Engineer: How does a binder cover a surface where aromatic side chains lie beside acidic ones, when the rings favor burial and the charges need water or a partner? The target is a colicin immunity domain-containing protein from Streptomyces, and the binder is a nanobody.

Target sequence: MEPVREHGAKATSALVPYVRLAEHFVAGQIDALQFDSRFWEEFHRSPQRISDADFAVLNELFYVVEDFVPDVDAREPGDVTEPELLAAAKTFLDHCRAG

Starting nanobody: EVQLVESGGGLVQPGGSLRLSCAASGFTFSRKIMSWVRQAPGKGLEWIGTIYFFGNTDYNPSLKSLVTISRDNSKNTLYLQMNSLRAEDTATYYCAAGVSIWMDGSRYIARYWGQGTTVTVSS

Predicted structure:
């Protein structure tokens, strides 16, 4: 039997950990540094077999988090800051839940 | 203004070795996930491996014994060492930067791509 990466059946499993992290971050239960750290921990923990549907939702958040520079002293113009990271988390949740 | 420029490709004999380089600019290299991907003539994209900024490297299991990915953050350069090359390793080799997703084995999505460098393994 071929391993299945069927579009609908497994989409929520890839999103779920990121939704939980974003919810805690938006609610103020974790700060931006904790969100960043746990985001990359989750990203590395799971093999990257992300469906087209999940990627369409996750990609914007991934790109913003990847550009977030936790060390303020190392930041350059154009790097993502804490308020921008929070805004991206909110947008991600809207895409996951409002739809 | 992100640029990825691969180099080091060329003709190599079977059994030979080759090291490819990818010079990167326009982003904070030391914090970027970097990948190598190849495409043989007439075939789909094949993920080779990904090196993370926190030190880990993941490889395509079918290629793991033949390749080594490394990075030098002081030179903003990603490397691919290939050993024991075979004719089937003939391909265009691409450097990719950012979160990278291998979708269904024939599509690979990455935020930034280089133009590729061609490796030909032939007598």
């Amino acid at each position: 039997m071929e391993p299945v990466r069927e579009h609908g059946a497994k989409a929520t499993s890839a999103l779920v950990p990121y939704v939980r992290l974003a919810e805690h971050f938006v609610a103020g239960q974790i700060d931006a540094l904790q969100f960043d750290s746990r985001f990359w921990e989750e990203f590395h923990r799971s093999p990257q077999r992300i469906s087209d549907a999940d990627f369409a939702v996750l990609n914007e958040l991934f790109y913003v988090v990847e550009d977030f520079v936790p060390d303020v002293d190392a930041r350059e113009p154009g790097d993502v800051t804490e308020p921008e990271l929070l805004a991206a988390a909110k947008t991600f949740l809207d895409h996951c839940r409002a739809g | 203004e992100v640029q990825l420029v691969e180099s080091g490709g060329g003709l190599v004999q079977p059994g030979g070795s080759l090291r490819l380089s990818c010079a990167a600019s326009g982003f904070t290299f030391s914090r970027k996930i970097m990948s190598w991907v190849r495409q043989a003539p007439g075939k789909g994209l094949e993920w080779i491996g990904t090196i993370y900024f926190f030190g880990n490297t993941d490889y395509n299991p079918s290629l793991k014994s033949l390749v080594t990915i490394s990075r030098d953050n002081s030179k903003n350069t990603l490397y691919l060492q290939m050993n024991s090359l075979r004719a089937e390793d003939t391909a265009t080799y691409y450097c990719a930067a950012g979160v990278s997703i291998w979708m269904d084995g024939s599509r690979y999505i990455a935020r930034y791509w280089g133009q590729g460098t061609t490796v030909t393994v032939s007598s």

Analyst: All structures and binding effects here are computed, and none has been measured. Numbering runs sequentially along each chain, without an antibody scheme. Each step makes substitutions in the parent, meaning the best binder so far, and is compared with it.

Engineer: With F to I at position 53 and R to L at position 111, which way does binding move?

Analyst: Sharply downward in the prediction. In the parent, F53 in CDR2 rests on target W40, while R111 in CDR3 lies against target Y63 and forms salt bridges with E66 and D67. Leucine cannot keep those bridges, but the variant has no reliable pose, and the two effects cannot be separated.

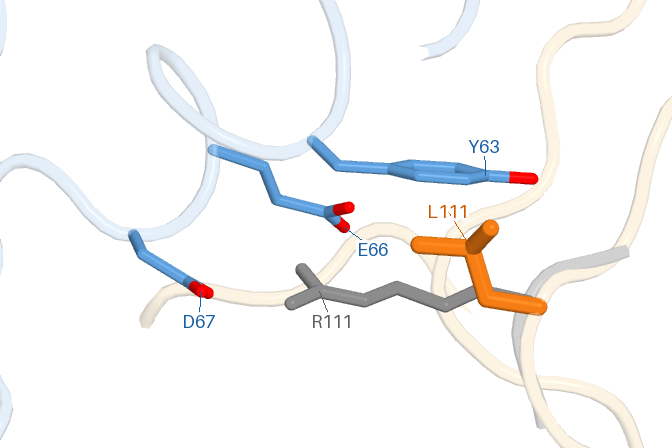
R to L at position 111, overlaid on the parent's pose near target Y63, E66 and D67, with the old side chain gray, the new one orange and target residues blue. The close-ups each come from a single predicted structure, whose polar contacts are dashed; some don't hold up in repeat predictions, and the text doesn't count them.

Engineer: Following F to E at position 54, how does the binder compare with the parent?

Analyst: It is predicted to bind comparably, so the parent stays. This CDR2 ring only grazes target H44, and glutamate finds no lasting partner, although binder K32 gains a salt bridge with target E66. The ring seems to contribute little in this parent.

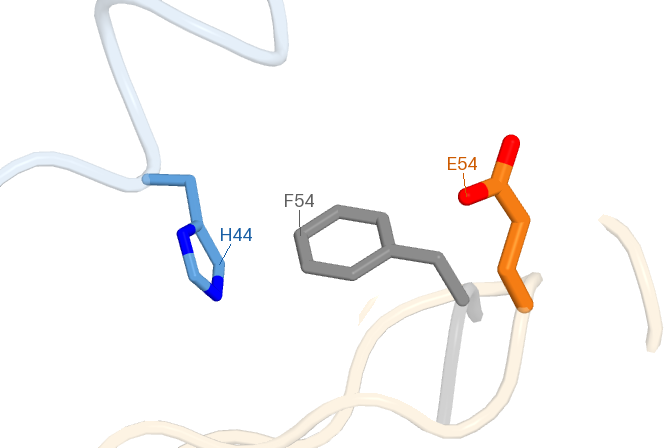
F to E at position 54, beside target H44.

Engineer: Does R to Y at position 31 make binding tighter or looser?

Analyst: Much looser, as modeled. R31 in CDR1 sits against target P70, and the tyrosine variant cannot be placed with confidence. A rigid, neutral ring may be a poor replacement for a flexible cation near this acidic surface.

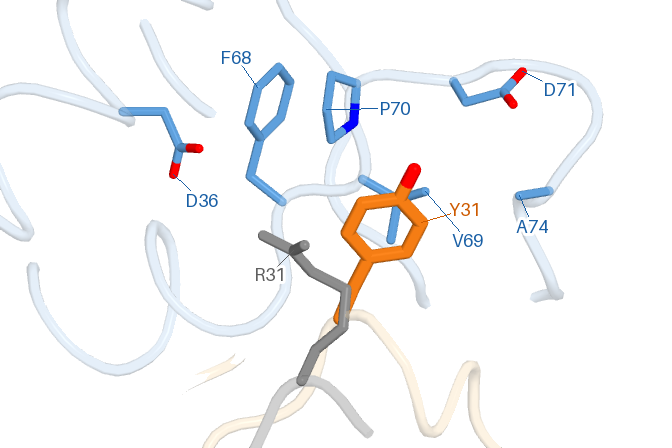
R to Y at position 31, with target D36, F68, P70 and D71.

Engineer: What direction does binding take with G to I at position 98 and R to M at position 111?

Analyst: Predicted binding deteriorates greatly. G98 in CDR3 just brushes target E66, one of the two acids paired with binder R111. No dependable pose emerges. Isoleucine may crowd the site and methionine removes the charge, so either could be responsible.

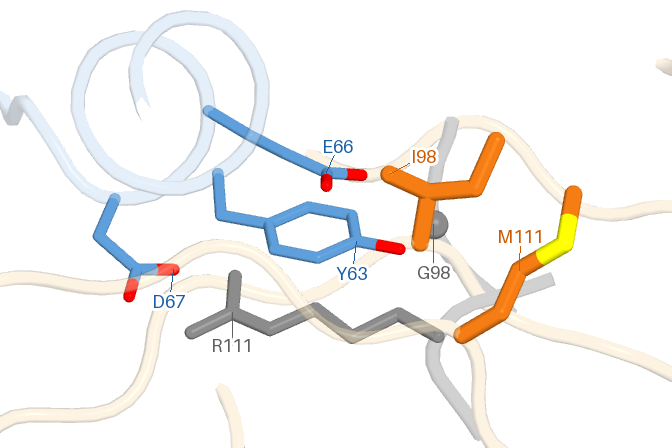
G to I at position 98 and R to M at position 111, overlaid on the parent's pose near target Y63, E66 and D67.

Engineer: How does I to E at position 33 compare with the parent?

Analyst: It is expected to bind worse. I33 in CDR1 lies against target W40 and F43, and the variant's placement is uncertain. Glutamate may put its charge awkwardly close to those rings without reaching a polar partner.

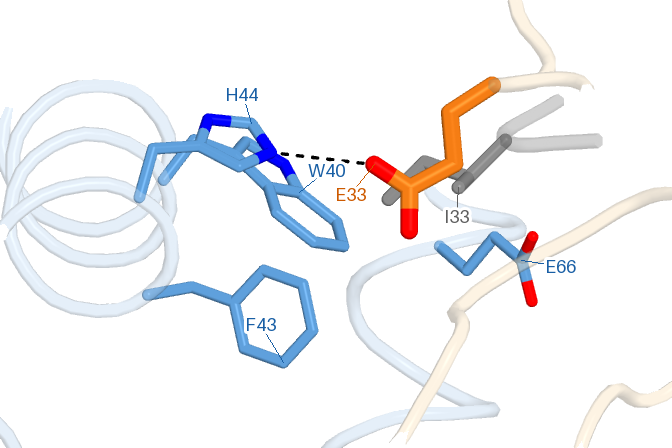
I to E at position 33, with target W40, F43, H44 and E66.

Engineer: Is binding tighter or looser with K to D at position 32 and F to P at position 54?

Analyst: Far looser, by prediction. K32 in CDR1 contacts target E66 and pairs with D67, while binder F54 skims target H44. Aspartate could repel the acids and proline could distort CDR2, but there is no trustworthy pose to distinguish these explanations.

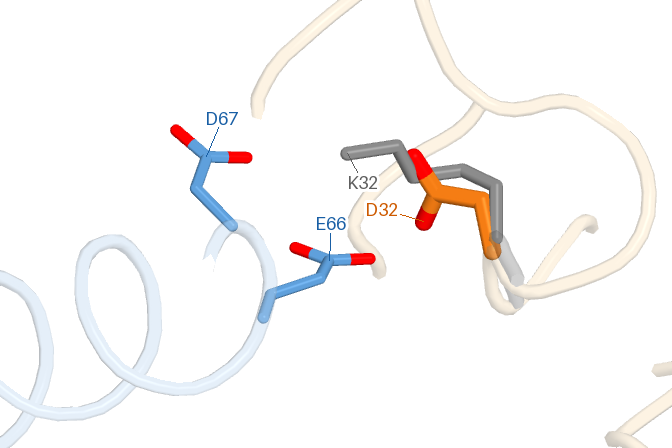
K to D at position 32, overlaid on the parent's pose beside target E66 and D67.

Engineer: Which way does F to Y at position 53 move binding?

Analyst: Downward, according to the model. Binder F53 packs against target W40, and adding a hydroxyl leaves the complex poorly defined. That spot may have trouble accommodating a polar tip on the ring.

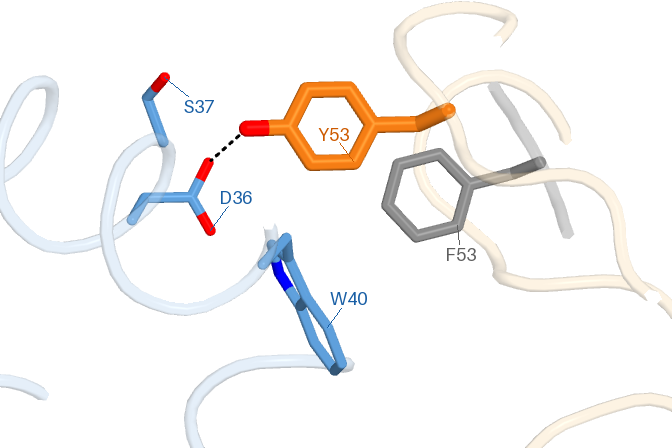
F to Y at position 53, near target D36, S37 and W40.

Engineer: After I to T at position 109, how does the binder compare?

Analyst: Its computed binding is about the same, and the parent stays. Like isoleucine, threonine at this CDR3 position touches target F55, and it adds a hydrogen bond to target Y63. The pose shifts: binder R31 and I33 gain hydrogen bonds, while binder V99 leaves target W40 and F43. The gains and losses plausibly cancel.

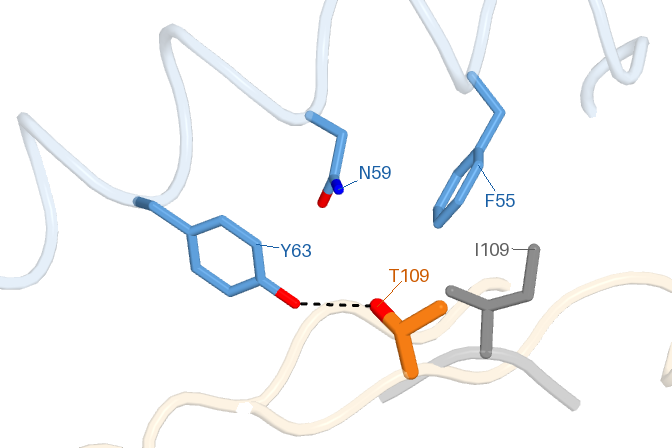
I to T at position 109, with target F55, N59 and Y63.

Engineer: Does S to F at position 100 tighten or loosen binding?

Analyst: It tightens predicted binding greatly, and this variant becomes the parent. S100 in CDR3 has no consistent partner, whereas phenylalanine lightly touches target F43 and Q48. Binder K32 also gains a salt bridge with target E66. These modest changes do not explain so large a gain, though the ring might help shape the loop.

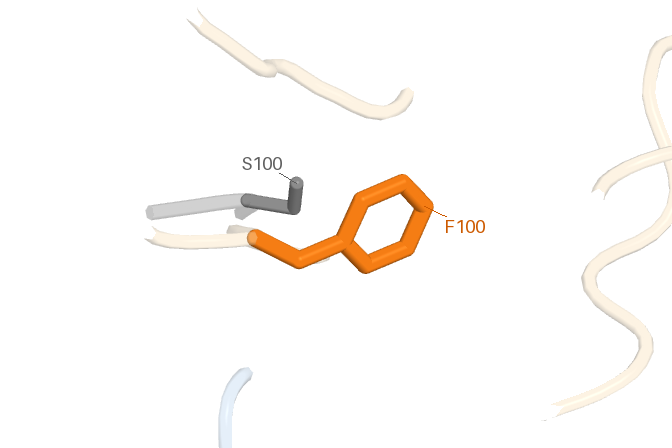
S to F at position 100, with no target residue close enough to be drawn.

Engineer: With F100 carried forward, where does R to H at position 111 take binding?

Analyst: Steeply downward in the model. In this parent, R111 packs against target Y63, hydrogen-bonds to its backbone and bridges to E66 and D67. The variant has no convincing pose. Histidine is shorter and mostly neutral, so it probably cannot serve both acids.

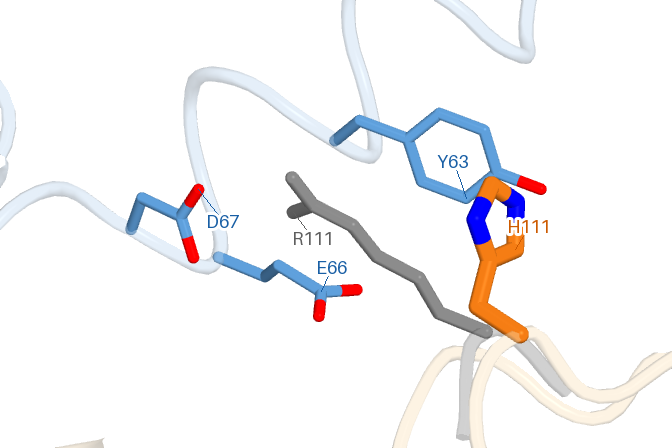
R to H at position 111, overlaid on the parent's pose near target Y63, E66 and D67.

Engineer: How does the binder fare after I to L at position 101?

Analyst: It is predicted to bind far worse. I101 in CDR3 nestles among target F43, I50, F55 and F62, and leucine keeps only F55. Neighboring binder residues W102 and M103 also lose their packing against target R49 and D52. Since the two side chains are isomers, the fit apparently depends on where they branch.

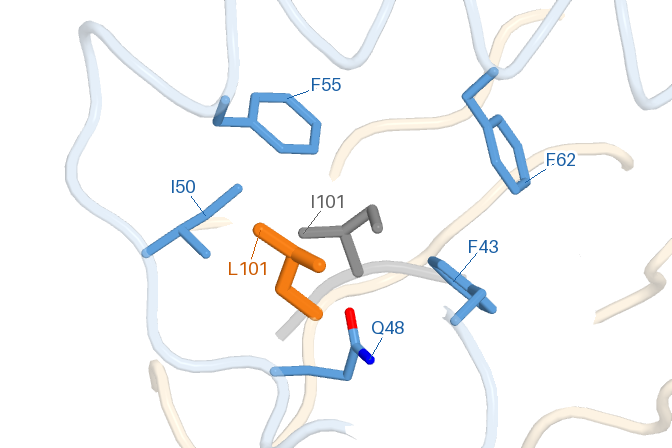
I to L at position 101, among target F43, I50, F55 and F62.

Engineer: Do R to Y at position 31 and F to S at position 54 give a tighter or looser binder?

Analyst: A much looser one, as computed. Binder R31 now pairs with target D36, hydrogen-bonds to the F68 backbone and touches P70, while binder F54 rests on target W40 and H44. The variant cannot be positioned reliably. Losing either the charge or the ring could matter.

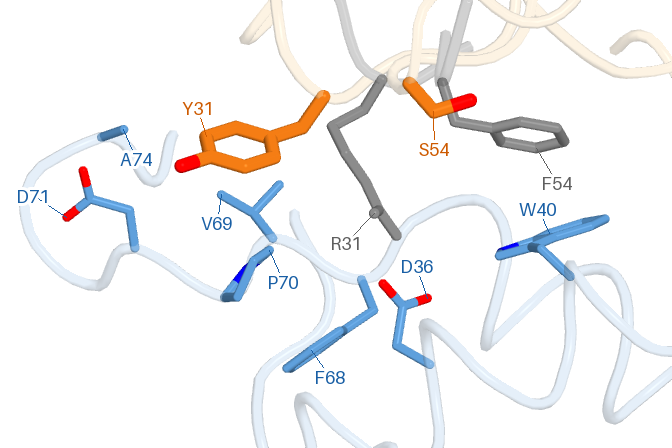
R to Y at position 31 and F to S at position 54, with target D36, W40, F68 and P70.

Engineer: What is the direction for T to L at position 28 with I to M at position 101?

Analyst: Modeled binding falls a long way. T28 in CDR1 contacts target V69 and hydrogen-bonds to D79, whereas leucine merely grazes V69. Methionine only brushes target F43 and I50 in the cluster that binder I101 occupies. Both positions lose contacts, so neither takes the blame alone.

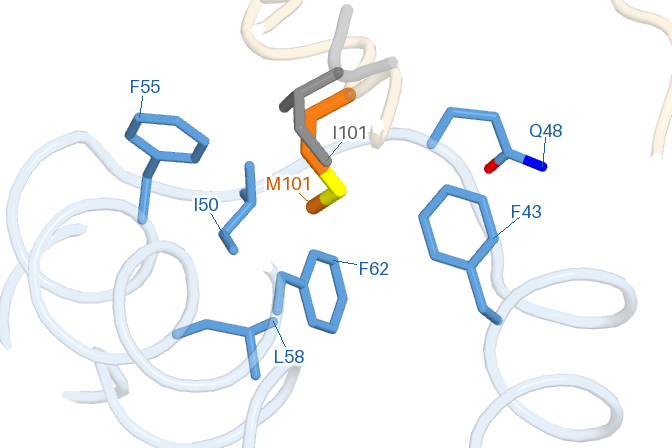
I to M at position 101, among target F43, I50, F55 and F62.

Engineer: How does F to L at position 53 with R to Y at position 111 compare?

Analyst: Far worse than the parent, by prediction. The pair removes the ring against target W40 and the charge facing target E66 and D67. No credible pose remains to show whether either replacement makes up any of that.

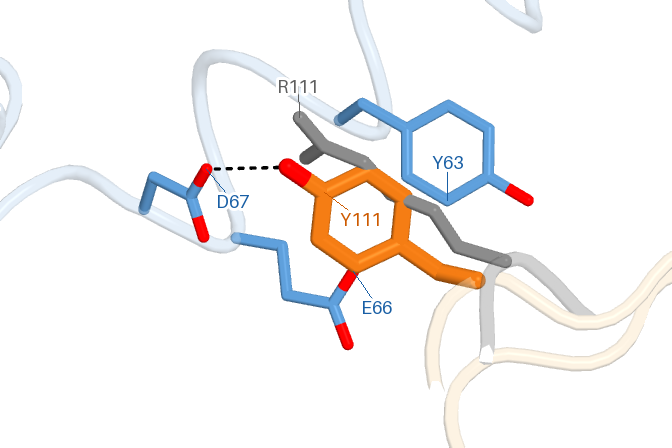
R to Y at position 111, beside target Y63, E66 and D67.

Engineer: Is the hold tighter or looser with I to F at position 109?

Analyst: Looser, in the prediction. Phenylalanine keeps the contact with target F55 and adds Y63, but the pose moves. Binder K32 loses its salt bridge with target E66, and binder I33 trades target F43 for F62. The larger ring seems to gain local contact at a cost elsewhere.

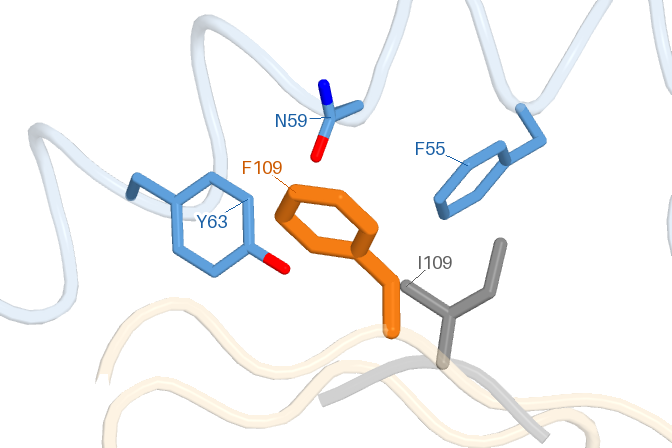
I to F at position 109, with target F55, N59 and Y63.

Engineer: Which way does binding go with I to E at position 33 and F to E at position 54?

Analyst: Strongly downward, as modeled. In the parent, these residues together cover target W40, F43 and H44. The variant's pose is unresolved, but exchanging that packing for two more negative charges near an acidic target is a plausible cost.

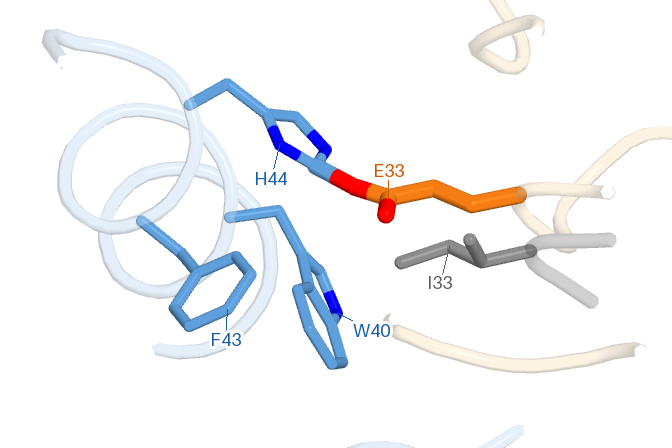
I to E at position 33, near target W40, F43 and H44.

Engineer: Following Y to T at position 52 and F to W at position 53, how does the binder compare?

Analyst: It is expected to bind far worse. Y52 in CDR2 lies on target F43 and H44, and binder F53 on target W40. Threonine may leave a gap and tryptophan may crowd its neighbors, though the model offers no firm arrangement to support either idea.

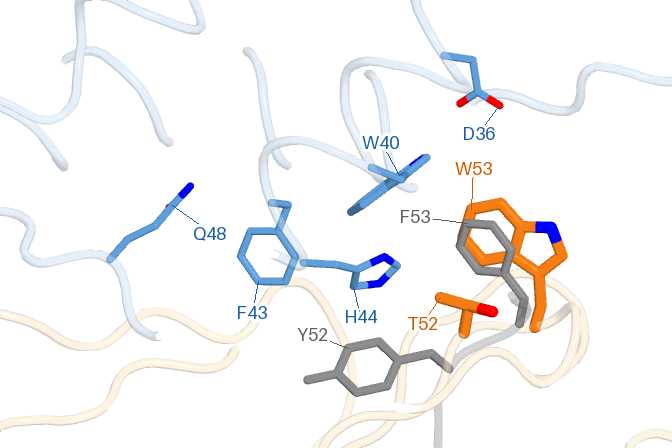
Y to T at position 52 and F to W at position 53, with target W40, F43 and H44.

Engineer: Do I to D at position 33 and W to I at position 102 make binding tighter or looser?

Analyst: Tighter, by prediction, and both pass into the new parent. Binder position 33 leaves target W40 and F43 to pack against and hydrogen-bond with H44. In CDR3, I102 keeps tryptophan's contact with target R49 and its backbone hydrogen bond to I50, adding another to the Q48 backbone. Binder framework residue W47 reaches target P47, although some polar CDR1 contacts disappear. Aspartate's shorter reach may suit this spot better than glutamate's, but neither substitution appears alone, so the credit stays with the pair.

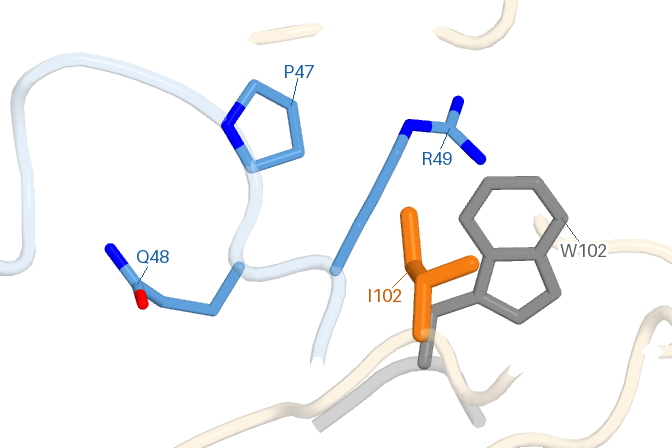
W to I at position 102, beside target P47, Q48 and R49.

Engineer: From that parent, which way does V to G at position 99 move binding?

Analyst: Predicted binding deteriorates. V99 in CDR3 touches target W40, F43, F62 and E66. Glycine preserves the backbone hydrogen bond to target E66 but loses all that packing, which suggests that the side chain fills useful space.

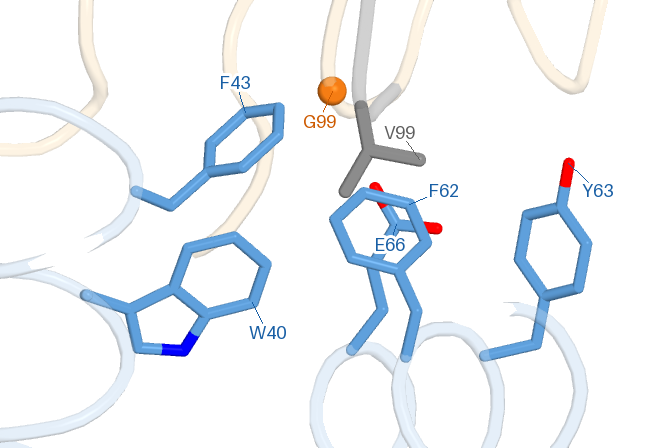
V to G at position 99, among target W40, F43, F62 and E66.

Engineer: Which design ranks best overall?

Analyst: The one combining I to D at position 33, S to F at position 100 and W to I at position 102. It is predicted to bind far better than the start, with moderate confidence in the interface.

Its sequence: EVQLVESGGGLVQPGGSLRLSCAASGFTFSRKDMSWVRQAPGKGLEWIGTIYFFGNTDYNPSLKSLVTISRDNSKNTLYLQMNSLRAEDTATYYCAAGVFIIMDGSRYIARYWGQGTTVTVSS

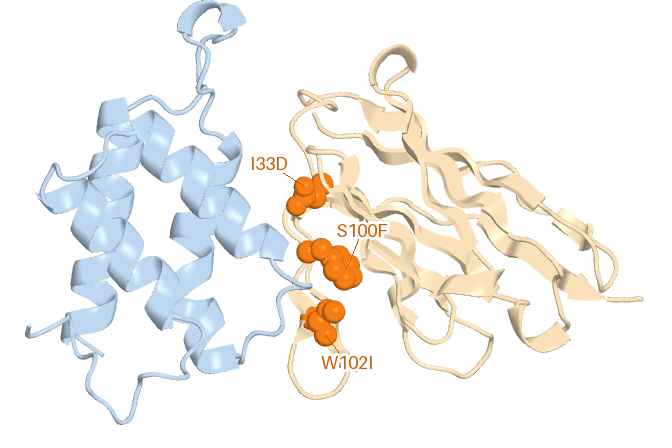
The whole final complex, with the target pale blue, the binder pale orange and side chains that differ from the start as orange spheres.

Engineer: What does this target want from a binder?

Analyst: The predictions favor closely fitted nonpolar side chains in CDR3, with valine at 99 and isoleucine at 101 against the target's aromatic cluster, and a modest branched residue at 109. Around them, they favor keeping positive charge, with binder R111 facing target E66 and D67 and binder R31 facing target D36. Phenylalanine is preferred at 53, against target W40, and at 100, for less clear reasons. Binder D33 and I102 are favored together, engaging target H44 and the loop from Q48 to I50. The models argue against replacing those arginines, putting glutamate at 33, stripping the side chain from 99 or enlarging 109, and even leucine at 101 or tyrosine at 53 carries a predicted cost.